The target was a Uma2 family endonuclease from an unclassified Microcoleus, possibly a single domain of it.

Target sequence: MPYSANLKFRCVRPDSTVDFDRDVKVPNYARSGIQEVWLWDLEENCLEVYRQPTINGYTSIQKFERGQQISPLAFPDFVVSIDLILG

Starting nanobody, numbered sequentially along the chain: QVQLVESGGGLVQAGGTLKLSCAASGSLSSNYTLAWYRQAPGKQRELVASISSGDNTYYADSVKGRFTISKDNAENTLYLRMNSLKPEDTAVYYCKATDFGSYTTEHYWGQGTQVTVSS

Modelled complex:
């Protein structure tokens, strides 16, 4: 895996309270220039992929579910099955 | 089945510009990544740039600011515009498609096009 901040992976379990990961951490990653964030939402059982960082946050957000596959843009050969992430 | 054919390579002086094209025959799914890789003699193949089906891009640090990846969905063609070329950019450039299907992923490679940058 590359050592620059090309990919962050986070596991979150948000509830009815303030979503610290989505409201604070992810916007901070974008301002820091982190290229891509994978956020595993344990409550919704999905993977959210954030791309295109700006000072105002990420401009691309995609949700992935079982039966789908994805690779990080910096590592196109590293294909991950969503089923393996979600268990 | 997808076939990829690169074109646009050649010999260019340092500081020059080239535009590579990669024509795809066949159909990709709604979820894919297209990429340019390059390999110089005696070196490992390296990623140059990638673009998702949603137009999200990535560039290797060595080419950022000089190269631009783009695609034309209507013409089913991937491009790499290379500005301010350096002798270190000399390599065979390969087009790659990673097509994310249901429970399967297909990988397609072009045959490569030579880019030679002379000082």
């Amino acid at each position: 895996m590359p050592y620059s901040a090309n990919l962050k992976f986070r596991c979150v379990r948000p509830d009815s309270t303030v979503d610290f990961d989505r409201d604070v951490k992810v916007p901070n990653y974008a301002r820091s220039g982190i290229q891509e964030v994978w956020l595993w939402d344990l409550e919704e059982n999905c993977l959210e992929v954030y791309r295109q960082p700006t000072i105002n946050g990420y401009t691309s957000i995609q949700k992935f579910e079982r039966g789908q596959q994805i690779s990080p843009l910096a590592f196109p050969d590293f294909v991950v099955s969503i089923d393996l992430i979600l268990g | 089945q997808v076939q990829l054919v690169e074109s646009g390579g050649g010999l260019v002086q340092a500081g020059g510009t080239l535009k590579l094209s990669c024509a795809a025959s066949g159909s990709l799914s709604s979820n894919y990544t297209l990429a340019w890789y390059r390999q110089a003699p005696g070196k490992q193949r390296e990623l140059v740039a990638s673009i998702s089906s949603g137009d999200n891009t990535y560039y290797a640090d060595s080419v950022k600011g000089r190269f631009t990846i783009s695609k034309d969905n209507a013409e089913n063609t991937l491009y790499l515009r290379m500005n301010s070329l350096k002798p270190e950019d000399t390599a065979v450039y390969y087009c790659k498609a990673t097509d994310f299907g249901s429970y399967t992923t297909e990988h397609y490679w072009g045959q490569g096009t030579q880019v030679t940058v002379s000082s």

All structures and binding effects described here are predictions, not measurements.

Trial 1 applied S52T/F100I/G101S to the starting design and ranked worse. The binder's F100, in CDR3, had rested against target Q69, I70, S71 and V79, while its S52 and G101 only grazed the surface. The variant could not be placed reliably on the target. Branched isoleucine may have been a poor substitute for a broad ring, but the three effects could not be separated.

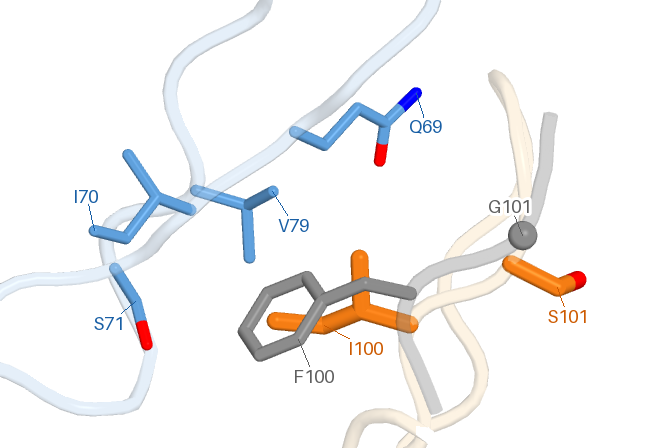
F100I/G101S near target Q69, I70, S71 and V79, with old side chains gray, new ones orange and target residues blue. Dashes in these pictures mark polar contacts in a single prediction; the discussion ignores those that don't recur across predictions.

Trial 2, G101Y/Y103T/T105S, also came out behind the starting design in the prediction. In CDR3, Y103 had lain against target G67 and formed a backbone hydrogen bond with it, and T105 had hydrogen-bonded to target Q69 and touched V79. No dependable binding arrangement emerged after the edits. Shrinking both side chains may have removed support for the loop, though the bulk added at 101 could also have mattered.

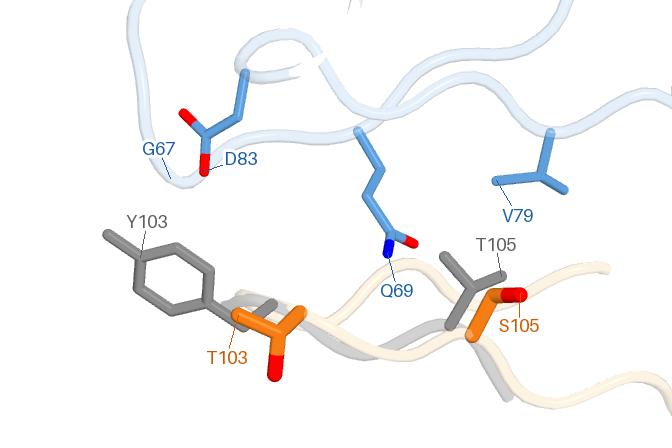
Y103T/T105S with target G67, Q69, V79 and D83.

In trial 3, D55G/T104Y was computed to be unfavorable. Binder position 55, in CDR2, only brushed target Q52 before and after. The backbone of T104 had hydrogen-bonded to target Q69, but tyrosine there made no lasting contact, and neighboring Y103 lost its hold on target G67. A new hydrogen bond from binder N56 to target Q52 did not compensate. The losses suggested that the larger residue had disturbed CDR3.

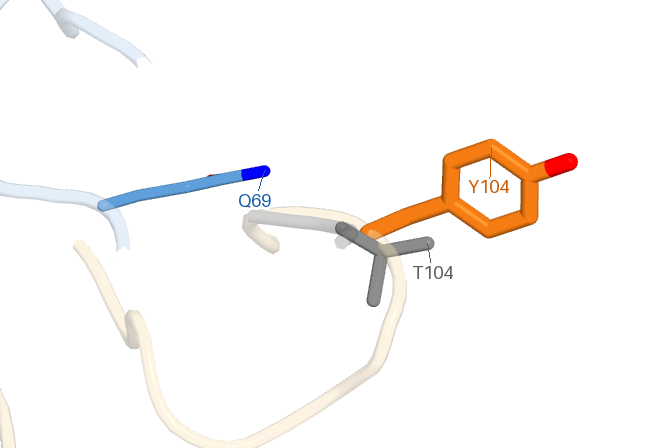
T104Y beside target Q69.

Trial 4 introduced Y58F/G101L, which ranked better and became the running best. In CDR2, the ring at 58 kept its contacts with target L73 and A74 and, without its hydroxyl, also reached N6. In CDR3, position 101 went from a glancing contact to a backbone hydrogen bond with target Q69. Phenylalanine plausibly suited the nonpolar patch, and leucine may have steadied a backbone that glycine left flexible. Either could have supplied the gain.

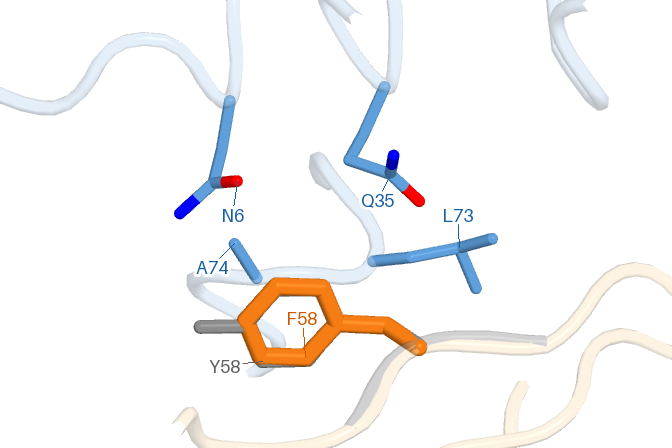
Y58F among target N6, Q35, L73 and A74.

F100R/Y103F, in trial 5, ranked far worse than the running best. Arginine at 100 still lay along target Q69, I70 and V79 and hydrogen-bonded to S71. However, F103 lost the contacts with target G67, and binder T104 lost its backbone bond to target Q69. Elsewhere, binder T33 and N56 gained contacts with target P76 and L73, respectively. A charge beside nonpolar residues may have been costly, as may the loss of the tyrosine hydroxyl.

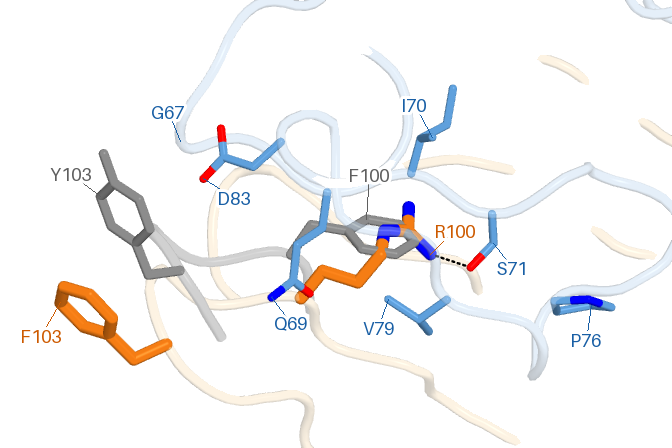
F100R/Y103F with target G67, Q69, I70, S71 and V79.

Trial 6 tested L101K/S102P, which came out about level in the prediction and was not kept. Lysine preserved the backbone hydrogen bond from binder position 101 to target Q69, and proline, like serine, only skimmed target G67 and Q69. Because that bond used the main chain, it could apparently survive a switch from a nonpolar side chain to a charged one.

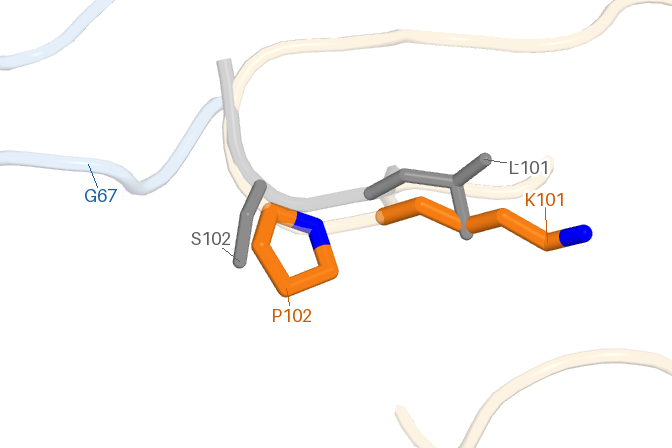
L101K/S102P near target G67.

Trial 7, A35L/D55T, was expected to hurt considerably. The binder's A35, in CDR1, had only slight contact with target P76, as did its D55 with target Q52. The variant had no trustworthy placement. Those light contacts did not explain the result, although leucine may have needed more room than the alanine site offered.

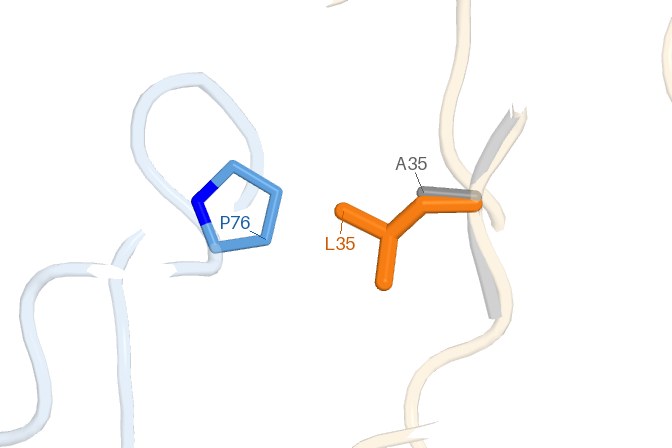
A35L near target P76, with the variant overlaid on the earlier design's pose.

With F58Y/F100I, trial 8 came out far behind in the prediction. The two binder rings had covered separate patches, F58 at target N6, L73 and A74, and F100 at target Q69, I70, S71 and V79. The complex could no longer be modelled with confidence. Since the starting design had accommodated Y58, and F100I had also appeared in trial 1, isoleucine was the likelier cause, though it was never tested alone.

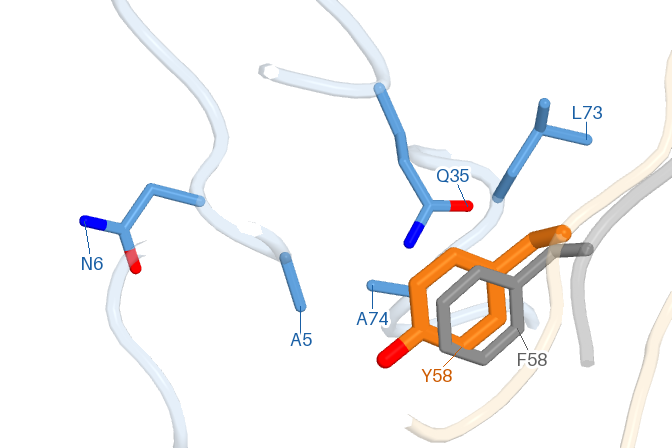
F58Y with target N6, Q35, L73 and A74.

The edits in trial 9, S52K/L101M, were computed to be strongly unfavorable. Binder S52 had sat at the fringe of target R51 and L73, and L101 had supplied a backbone bond to target Q69. The variant's position on the target was uncertain. As binder position 101 had already accepted both leucine and lysine, crowding at 52 seemed more likely, perhaps worsened by placing a positive charge near the target's arginine.

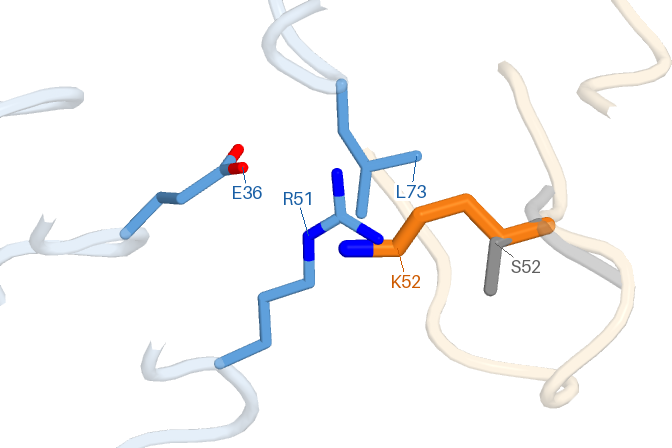
S52K near target E36, R51 and L73, with the variant superimposed on the earlier design's pose.

Trial 10 made the CDR2 edits D55N/N56W and ranked far worse. Binder N56 had nestled against target R51 and Q52 and hydrogen-bonded to S60, while D55 was peripheral. No reliable pose remained. Tryptophan may have been too bulky for this polar site, and removing the negative charge at 55 may have added to the cost.

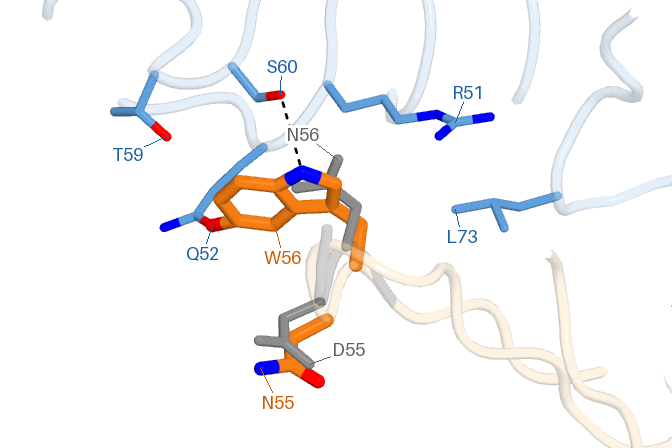
D55N/N56W with target R51, Q52, S60 and L73.

In trial 11, S52L/D55Y was expected to hurt substantially. Both original residues had made only marginal contacts, binder S52 with target R51 and L73, and binder D55 with target Q52. With larger side chains, the prediction did not settle on a binding mode. Threonine, lysine and leucine at 52 had each accompanied that result, hinting that the small serine mattered for the fit or shape of CDR2.

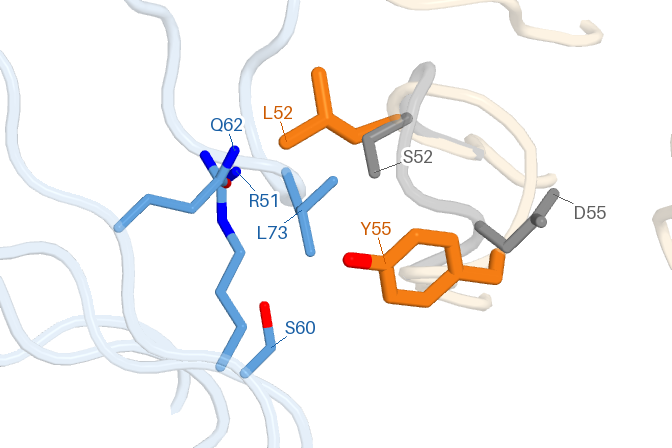
S52L/D55Y near target R51, S60, Q62 and L73.

Trial 12, S102G/Y103L, ranked worse. Binder position 102 stayed at the edge of the interface. Leucine at 103 gave up tyrosine's contact and backbone bond with target G67, merely brushing Q69, and binder T104 again lost its bond to target Q69. The resemblance to trial 5 suggested that tyrosine helped hold this stretch of backbone against the target, although glycine could also have loosened it.

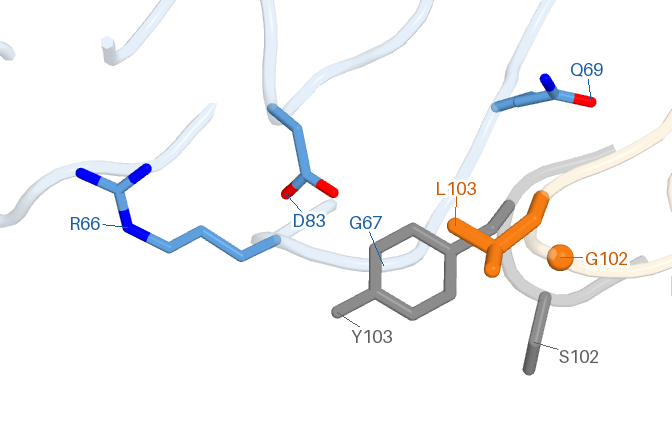
S102G/Y103L with target R66, G67, Q69 and D83.

For trial 13, S50Q/F100Y came out far behind in the prediction. Binder S50, in CDR2, had hydrogen-bonded to the backbone of target L73, and F100 had covered the patch around target I70 and V79. The variant could not be docked with any certainty. Glutamine may have been too long for serine's close bond, or the hydroxyl added at 100 may have lacked room.

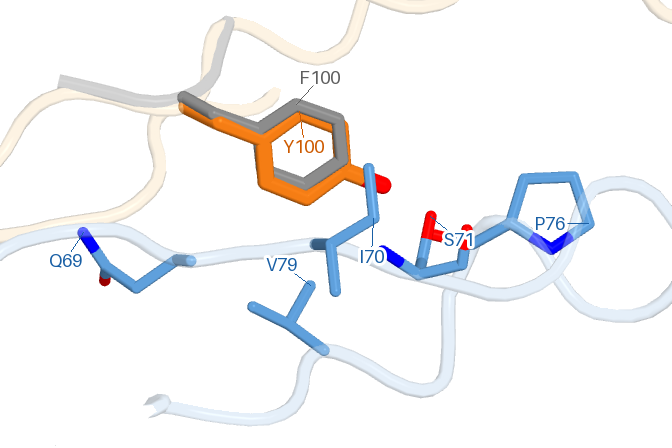
F100Y near target Q69, I70, S71, P76 and V79, with the variant laid over the earlier design's pose.

Trial 14 combined N56E/F58L/F100L and was computed to be unfavorable. Glutamate at 56 kept the hydrogen bond to target S60 and added a salt bridge to R51. L58 retained the ring's partners and reached target Q35, while L100 lost target S71. Binder T33 and T98 gained contacts with target P76, and binder T57 a backbone bond to target Q52. However, hydrogen bonds from binder Y37 to target D77 and from binder Y103 to target G67 disappeared. Replacing the rings may have cost more than the charge pairing returned.

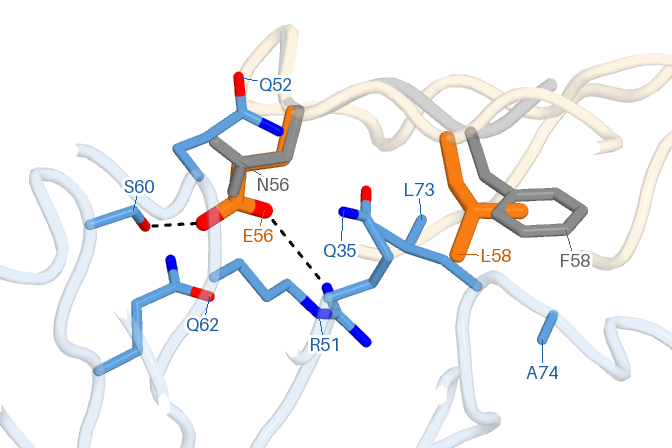
N56E/F58L with target Q35, R51, Q52, S60, L73 and A74.

I51Q/N56D, in trial 15, came out ahead in the prediction and became the running best. Binder position 51 had little contact with target L73 in either form. Aspartate at 56 preserved asparagine's contacts with target R51 and Q52 and its hydrogen bond to S60, while binder T57 gained a backbone bond to target Q52. A similarly sized but negative side chain plausibly suited the nearby arginine, although no salt bridge appeared in this model and I51Q may have contributed.

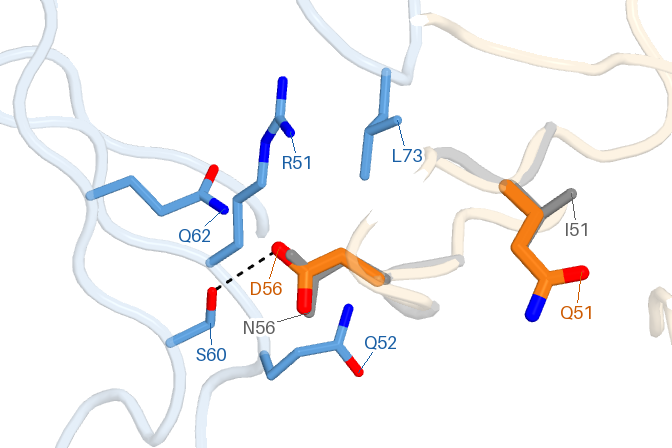
I51Q/N56D with target R51, Q52, S60 and L73.

Trial 16 tried F58V/Y103R, which ranked worse. In the running best, binder F58 touched target N6, Q35, L73 and A74, but the shorter valine reached only L73 and A74. Arginine at 103 exchanged tyrosine's contact with target G67 for a salt bridge to D83. As in trial 14, a new charge pair apparently did not make up for removing aromatic side chains.

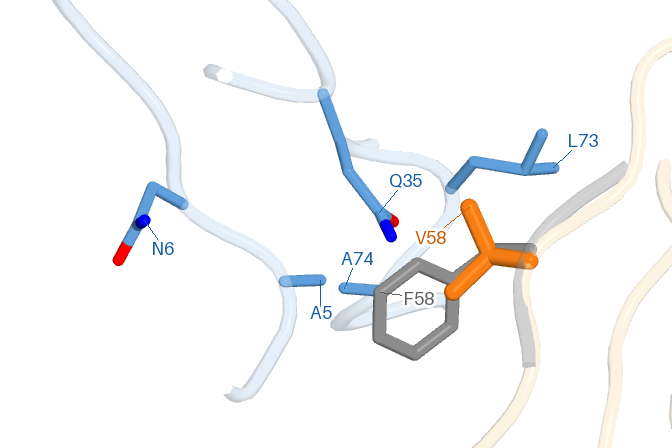
F58V with target N6, Q35, L73 and A74.

In trial 17, T33H/S50T/T98V was computed to be favorable and was kept. In CDR1, T33 had hardly engaged the target, whereas histidine hydrogen-bonded to the side chain and backbone of target S71 and leaned against S71 and L73. T50 kept serine's bond to the backbone of target L73 and added nonpolar contact, plausibly through its extra methyl group. In CDR3, valine at 98 turned a faint contact with target P76 into a closer one.

Binder D56 also formed a salt bridge with target R51, while binder N31, L101 and T105 lost their hydrogen bonds to target Q69. A closer fit around target S71, L73 and P76 seemed to outweigh those losses, though no single edit could be credited.

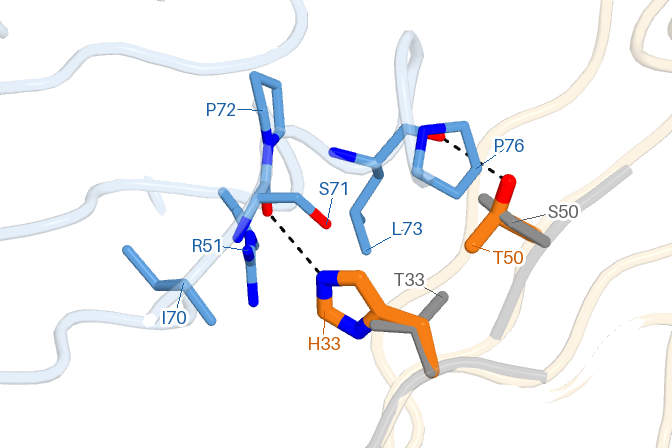
T33H/S50T with target R51, S71, L73 and P76.

The best design overall carried T33H/S50T/I51Q/N56D/Y58F/T98V/G101L. It ranked far better than the start, and its interface was predicted with moderate confidence.

Final sequence: QVQLVESGGGLVQAGGTLKLSCAASGSLSSNYHLAWYRQAPGKQRELVATQSSGDDTFYADSVKGRFTISKDNAENTLYLRMNSLKPEDTAVYYCKAVDFLSYTTEHYWGQGTQVTVSS

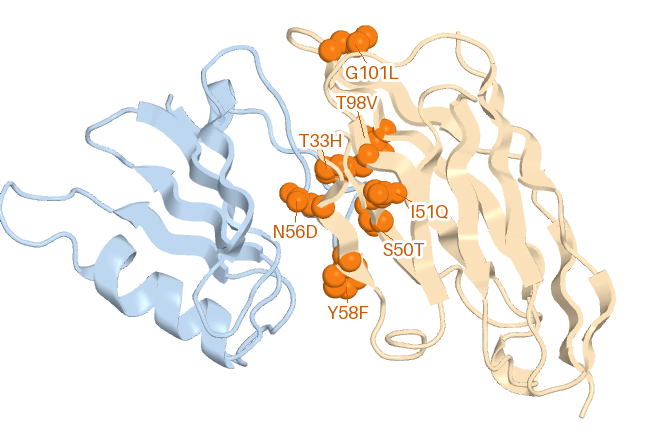
The final complex, with the target pale blue, the binder pale orange and side chains that differ from the start as orange spheres.

Against this target, the predictions favored a close fit along its loop residues from G67 to V79. On the binder, that meant phenylalanine at 100 over target I70 and V79, phenylalanine at 58 over target L73 and A74, and binder Y37, L47 and V98 around target P76. Histidine at 33 and a small hydroxyl-bearing residue at 50 supplied hydrogen bonds to target S71 and L73. Binder Y103 and T104 held target G67 and Q69 through backbone bonds. The favored charges were binder D56 facing target R51 and binder K96, never varied, facing target D77.

The predictions disfavored variants that replaced F100 or Y103, shrank F58, or put bulky side chains at binder positions 35, 50, 52, 56 or 104, while 101 and 102 tolerated some variety. Because edits always came in groups, these preferences remained inferences. Overall, the models favored keeping the aromatic contacts and adding modest, chemically matched side chains around them.